The target is a winged helix DNA-binding domain protein from Pseudomonadota. The site is a mostly helical surface with adjoining loops, where hydrophobic side chains sit among charged ones, many of them acidic.

Target sequence: MNETNALGLPRGPLNLMTEIVRQRERQLTALLAPLGLGLHEWRALRIIHAFDGDVPMSLLIEHSQTDRTALGRTIERLVQRGWASRLPDPEDGRAVLVRRSRAAQAVFEQALERVARLDEALLASLEAGEDGTLAVALGKLLRALDGRS

The starting design was a 66-residue minibinder with three helices, the second lying along the site.

Starting sequence: MKKFKEIALRLVLRLFPSKKDRRMARFFAYVYVANFFWFGPKYKGGELTEKTILDFLKDLKEKRSR

Predicted starting complex, target first:
């Protein structure tokens, strides 16, 4: 099924993917705002809470595929809110670890619940097997893009 | 989640000889496992097993050797 945009152009799979990402990010921003979280702060907290222990800043940068300065500002905002702290890496004195606070646990769990509910509702619109078929098709596109790098 | 993180750590210790590489591999493997439990199989497009963790780690090792 093809849709058209406001200019009457058909919405093929590439255009639909762009619009899905944009609309989901707007909804994430709205559902996180009452918790005092921006989208970038949520993404950092998710990664920090996935790891049992203090997270090397270099691995956060690598996983997020974002500029070091931009991630540094995000971590600084978490520190200012009392949700994270920076400390020296005892295994590499020139490196920084990020430690989550206990206060951050409550806000993380509330954010996770809201985000998971949104994603569950989105994926519930798919019939059985469609999620698998979609993942296969998207994987083919990703491999095609990796071949251009 | 704890059980699969323990499986992931065991595989990391087997596949990655250096302390630095083990910390890196554990980080990415733990993110992989946590996302499955937090968002479920529809979000991840599959199931979480020892084999999927092993395949993830082998792919990580191959990409890092380049």
């Amino acid at each position: 099924m093809n849709e058209t945009n406001a200019l009457g152009l058909p919405r093929g799979p590439l255009n639909l993917m762009t619009e899905i990402v944009r609309q989901r990010e707007r909804q994430l921003t709205a559902l996180l705002a009452p918790l005092g979280l921006g989208l970038h702060e949520w993404r950092a907290l998710r990664i920090i809470h996935a790891f049992d222990g203090d997270v090397p800043m270099s691995l956060l940068i690598e996983h997020s595929q974002t500029d070091r300065t931009a991630l540094g500002r995000t971590i600084e905002r978490l520190v200012q809110r009392g949700w994270a702290s920076r400390l020296p890496d005892p295994e590499d004195g020139r490196a920084v670890l990020v430690r989550r606070s206990r206060a951050a646990q409550a806000v993380f769990e509330q954010a996770l619940e809201r985000v998971a509910r949104l994603d569950e509702a989105l994926l519930a619109s798919l019939e059985a097997g469609e999620d698998g078929t979609l993942a296969v098709a998207l994987g083919k596109l990703l491999r095609a893009l990796d071949g251009r790098s | 989640m704890k059980k699969f993180k323990e499986i992931a750590l065991r595989l990391v210790l087997r596949l990655f000889p250096s302390k630095k590489d083990r910390r890196m591999a554990r980080f990415f493997a733990y993110v992989y496992v946590a996302n499955f439990f937090w968002f479920g199989p529809k979000y991840k497009g599959g199931e979480l097993t020892e084999k999927t963790i092993l395949d993830f780690l082998k792919d990580l090792k191959e990409k890092r050797s380049r």

None of these binders was made or assayed, so every structure and binding effect here is a prediction. Each round applied one or more swaps to the incumbent, the best design up to that point. Swaps always refer to binder residues.

## Round 1: Y30→H

Our model suggested that Y30→H greatly enhanced recognition of the target. The tyrosine, on helix 2, had rested against target loop residues F51 and D52. Histidine kept those contacts and added a hydrogen bond to the D52 backbone, while binder K5 also settled against D52. The smaller ring probably placed a polar group where the loop could use it. This variant became the incumbent.

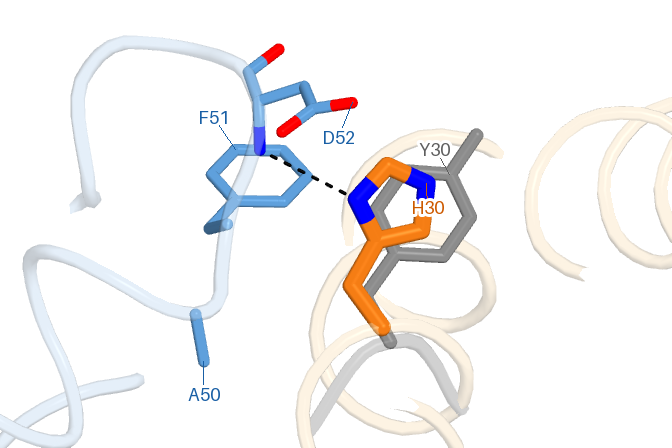
Y30→H beside target A50, F51 and D52, with the old side chain gray, the new one orange and target residues blue. In every panel, a dashed line is a polar contact in that particular model; a bond that most other predictions lack is treated as absent in the text.

## Round 2: K5→Y

With K5→Y, the modelled complex seemed far more loosely bound. The lysine, on helix 1, had formed a salt bridge with target D52 and a hydrogen bond to the backbone of target A50. The variant could not be placed reliably, so its contacts are unknown, but losing a flexible cation beside an acidic loop is a plausible cause. K5 stayed.

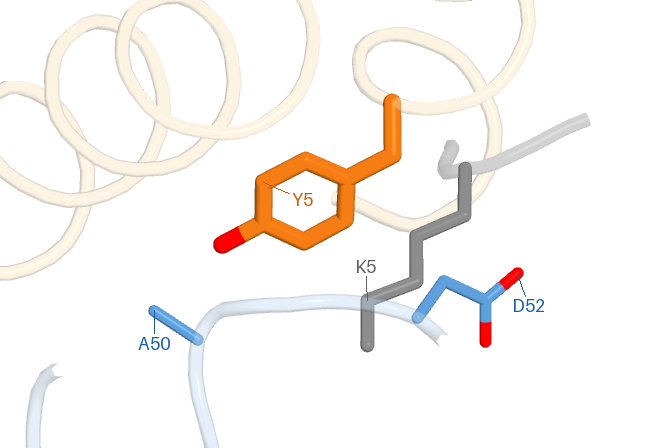
K5→Y with target A50 and D52.

## Round 3: L9→D + K42→R

Computed against the incumbent, L9→D + K42→R came out positive for binding. Position 9, on helix 1, had no lasting target contact with either side chain. In the loop after helix 2, K42 had only grazed target D131, whereas arginine lay against target L123 and hydrogen-bonded to its backbone. That was the visible gain, but neither swap was tested alone. Both were carried forward.

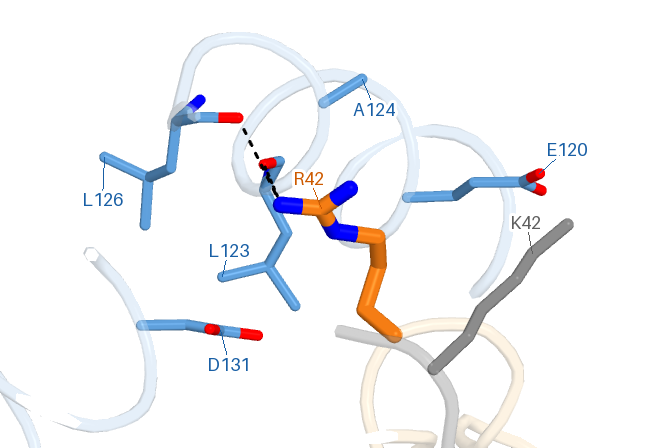
K42→R near target E120, L123 and D131.

## Round 4: R42→A + E47→P

The model suggested that R42→A + E47→P had little effect on recognition. Alanine gave up the interactions with target L123 and touched target E120, binder V31 lost target H63, and binder loop position 47 remained off the interface. This cast doubt on the arginine's contacts as the explanation for round 3. The incumbent was kept.

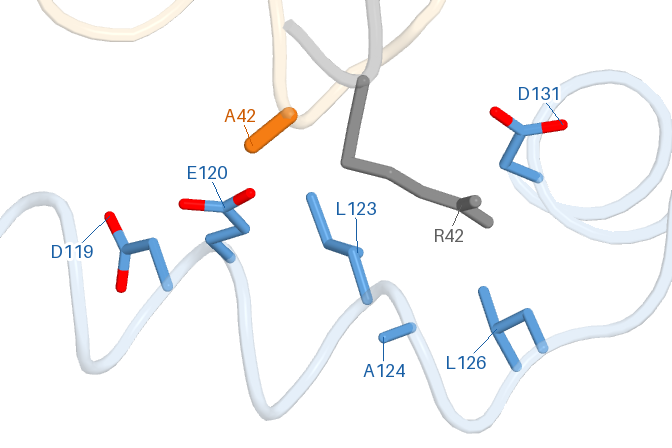
R42→A near target E120, L123 and D131.

## Round 5: R23→W + F28→K

With R23→W + F28→K, both on helix 2, the predicted complex seemed more loosely bound. R23 had formed salt bridges with target D89 and E91, which tryptophan traded for packing against target F51, P56, D89 and L97. F28 had leaned on target E62 and H63, but lysine only brushed E62. Binder K19 also stopped packing against target E91. Either the lost charge pairing or the lost phenyl ring could have been responsible, and both swaps were dropped.

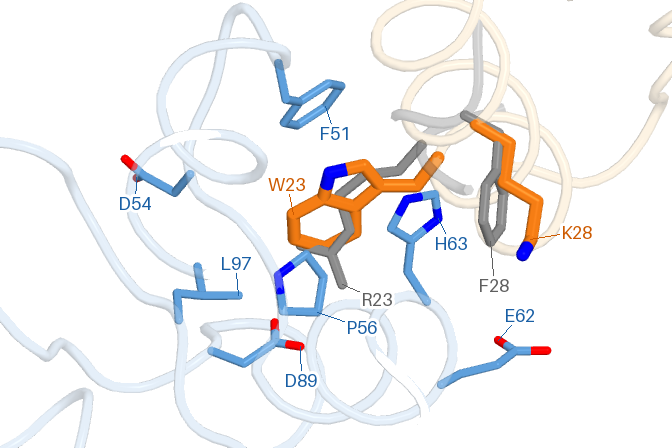
R23→W + F28→K with target F51, P56, E62, H63, D89 and L97.

## Round 6: W38→M

The computed outcome of W38→M was negative for binding. This helix 2 tryptophan had spanned target R46, H49, A50, F108 and L112. Methionine reached all but R46, and binder F39 lost touch with target A116. A slim, flexible chain probably covered this broad patch less well than an indole did. W38 stayed.

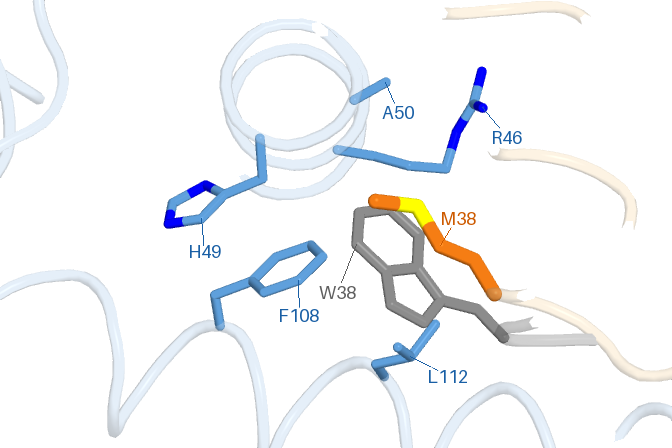
W38→M with target R46, H49, A50, F108 and L112.

## Round 7: N35→F

Our model suggested that N35→F improved recognition. The asparagine, on helix 2, had hydrogen-bonded to target R46. Phenylalanine instead nestled against target R46, I47, A50 and H63, so covering that surface was apparently worth more than the polar bond.

Nearby, binder F39 gained target W42 and lost A116, binder Y43 reached target D131 and G132, and binder R42 lost its hydrogen bond to target L123. The variant became the incumbent.

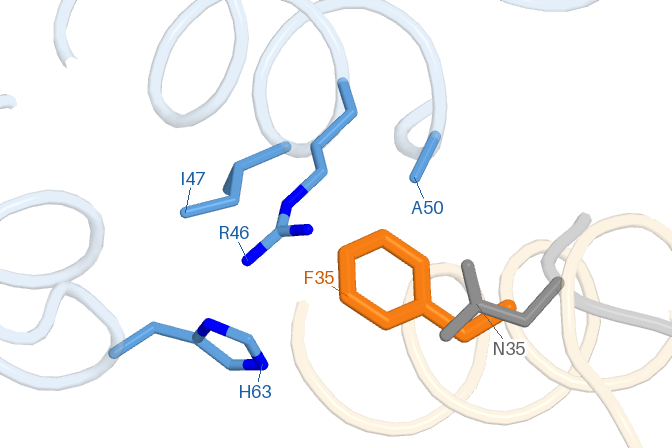
N35→F with target R46, I47, A50 and H63.

## Round 8: H30→K

With H30→K, the modelled complex seemed much more loosely bound. Histidine had fitted against target F51 and D52 and bonded to the D52 backbone, while the lysine variant gave no dependable binding geometry. Positive charge near the aspartate was evidently not enough, and I would infer that a compact ring mattered. H30 stayed.

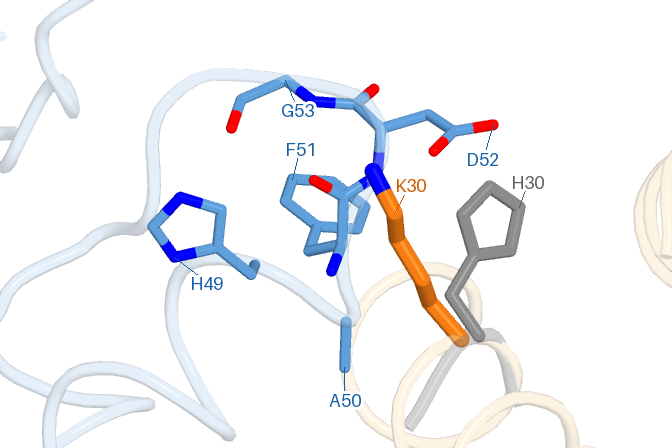
H30→K, with the variant laid onto the earlier design's pose, near target A50, F51 and D52.

## Round 9: K3→E + G45→P

Computed against the incumbent, K3→E + G45→P was flat for binding. Neither position 3 on helix 1 nor position 45 in the loop held on to the target before or after, which may be why a charge reversal and a stiffer backbone were tolerated. Binder F35 lost target A50 at no evident cost. Neither swap was kept.

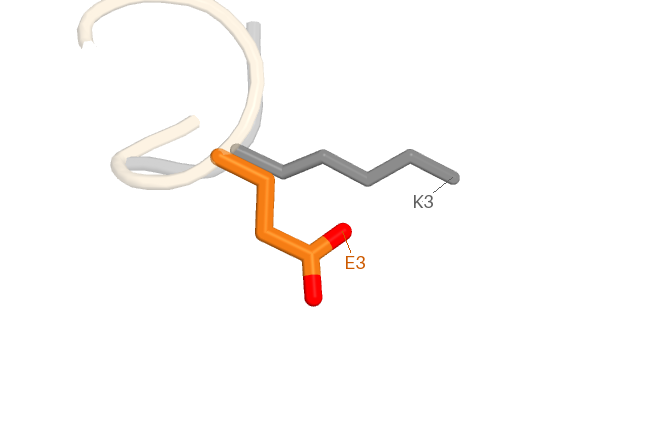
K3→E, with no target residue close enough to be drawn.

## Round 10: F27→W + Y43→L

The model suggested that F27→W + Y43→L severely hindered recognition. F27, on helix 2, had sat among target I47, F51, V55, L59 and H63, a largely hydrophobic pocket. Tryptophan reached only F51, P56 and L59. In the binder loop, leucine lost the tyrosine's contacts with target D131, G132 and A135. Binder K19, R23 and M24 also lost packing. This round alone could not divide the blame, and the incumbent stood.

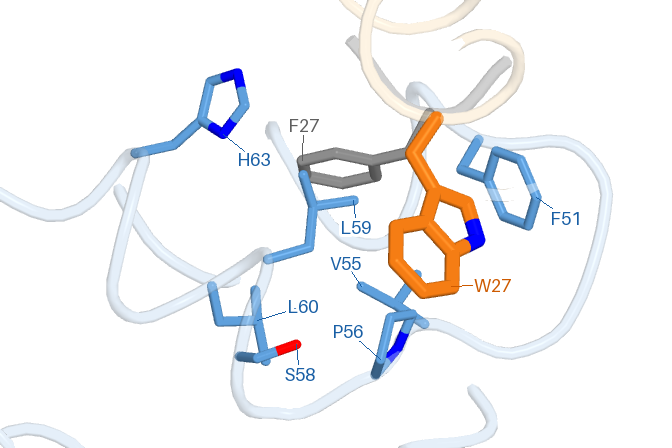
F27→W with target F51, V55, P56, L59 and H63.

## Round 11: F27→T + Y43→H

With F27→T + Y43→H, the predicted complex seemed far less tightly bound. Threonine touched only target F51, and histidine lay against target D119 and L123, hydrogen-bonding to D119. The binder shifted on the target, and its F39 lost target W42 and R46. A small polar residue probably left the pocket underfilled, although the loop swap may have contributed. Both were dropped.

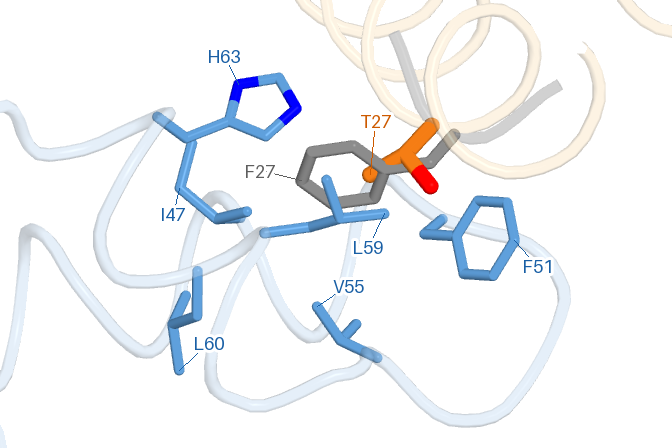
F27→T with target I47, F51, V55, L59 and H63.

## Round 12: K44→F

The computed outcome of K44→F was neutral for binding. Neither side chain at this loop position engaged the target steadily. Binder R42 regained target L123 and formed a salt bridge with target D131, while binder F35, F39 and Y43 each lost some packing. Those changes may have cancelled out or simply mattered little. K44 stayed.

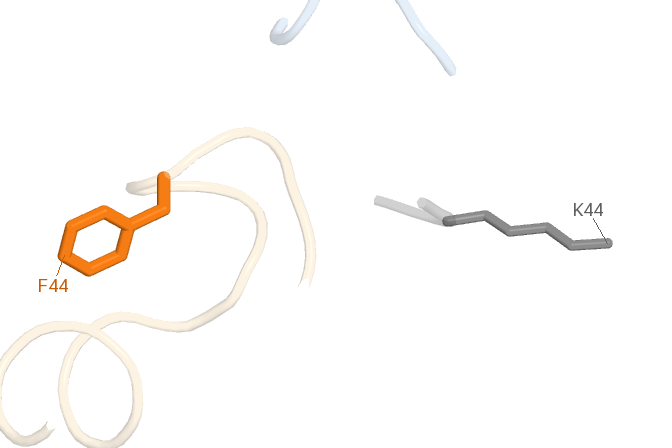
K44→F, with the old binder laid onto the new pose and no target residue close enough to be drawn.

## Round 13: R23→L + M24→V

Our model suggested that R23→L + M24→V left recognition about the same. On helix 2, leucine exchanged the arginine's contact with target P56 and salbridge-forming partner D89 for packing against target F51. Valine touched target L59, as methionine had. The charge at position 23 therefore looked dispensable, shifting suspicion for round 5 toward F28→K or the bulk of tryptophan. The incumbent was kept.

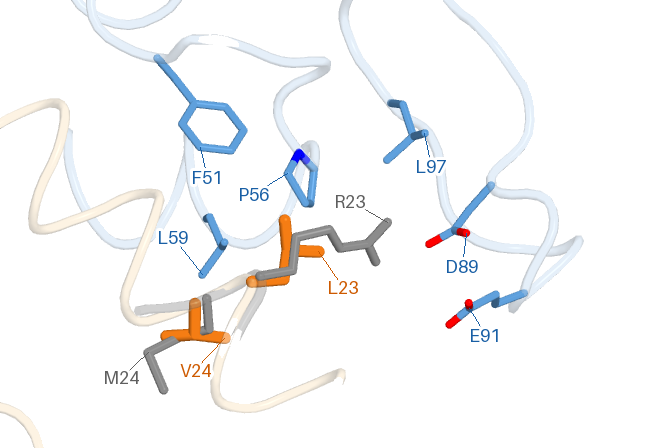
R23→L + M24→V with target F51, P56, L59 and D89.

## Round 14: R26→H + F28→I

With R26→H + F28→I, both on helix 2, the modelled complex seemed more loosely bound. Histidine stayed against target F51 but lacked the arginine's hydrogen bond to the target D52 backbone. Isoleucine kept target H63 and lost E62. Binder V31 and F35 also came away from H63, and binder R23 from target P56. Both variants lacking F28 had now fared worse, though neither isolated it. The swaps were dropped.

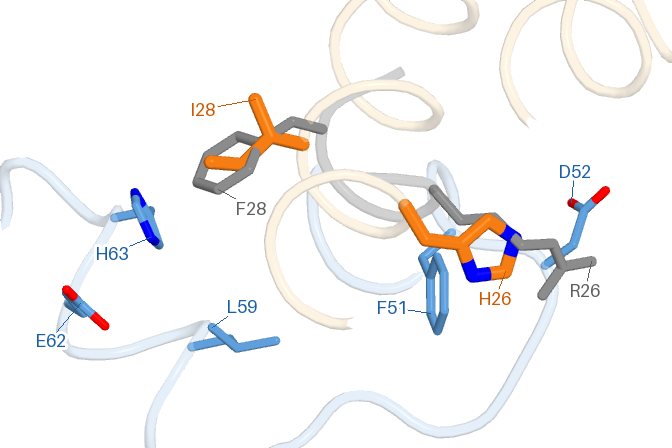
R26→H + F28→I with target F51, D52, E62 and H63.

## Round 15: F27→W

Computed against the incumbent, F27→W alone was strongly negative for binding. Tryptophan touched the same pocket residues as phenylalanine, so its own contacts did not explain the drop. Binder K19, R23 and F39 lost packing against target E91, P56 and R46, respectively, hinting that the larger ring disturbed how helix 2 sat. This swap could account for round 10 by itself. F27 stayed.

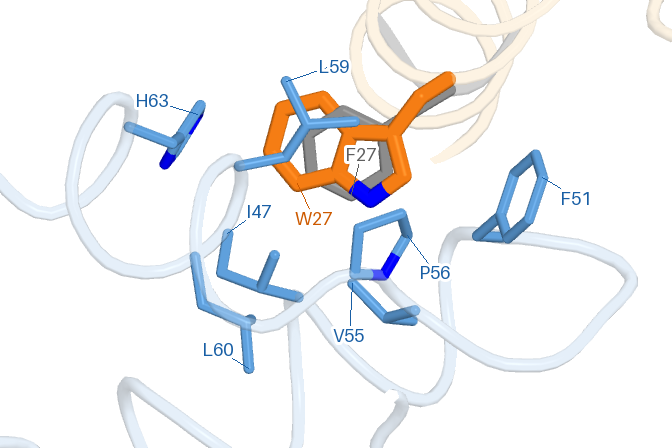
F27→W with target I47, F51, V55, L59 and H63.

## Round 16: Y43→N

The model suggested that Y43→N hardly affected recognition. The loop tyrosine had rested on target D131, G132 and A135, whereas asparagine only skimmed D131. That packing apparently added little, which further implicated position 27 in rounds 10 and 11. The incumbent stood.

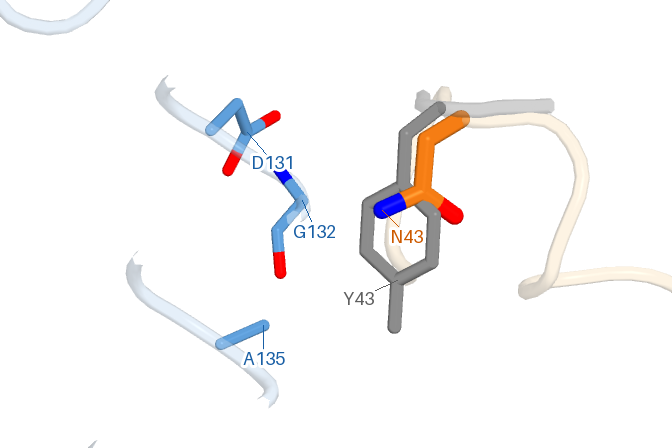
Y43→N with target D131, G132 and A135.

## The overall best design

The best design carried L9→D + Y30→H + N35→F + K42→R. It was predicted to bind far better than the start, with a confidently modelled interface.

Final sequence: MKKFKEIADRLVLRLFPSKKDRRMARFFAHVYVAFFFWFGPRYKGGELTEKTILDFLKDLKEKRSR

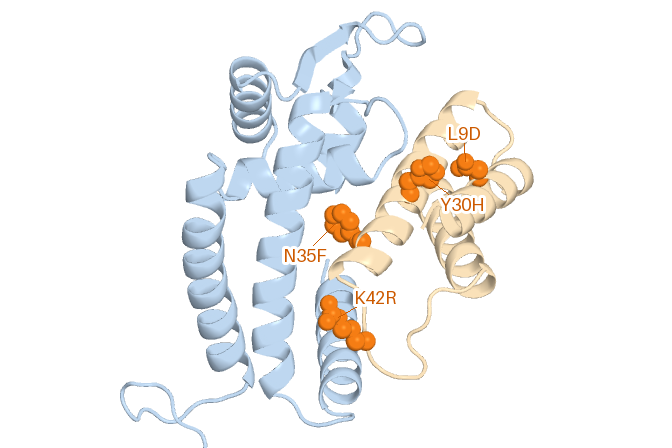
The whole final complex, with the target pale blue, the binder pale orange and side chains that differ from the start as orange spheres.

The predictions favored a binder whose second helix presented well-sized aromatic side chains: F27 in the pocket around target I47, V55 and L59, F35 against target R46 and H63, and W38 across the patch containing target F108 and L112. At the target's A50 to D52 segment they favored specific polar partners, namely K5 for a salt bridge and both K5 and H30 for backbone hydrogen bonds. Binder R26 and F28 looked worth keeping, as did D9 and R42, though that evidence came only from paired swaps.

Binder positions 3, 23 and 24 and much of the loop after helix 2 tolerated change. The things to avoid, by these predictions, were a bulkier ring or a small polar residue at position 27, tyrosine in place of K5, lysine in place of H30, and a slimmer chain such as methionine in place of W38.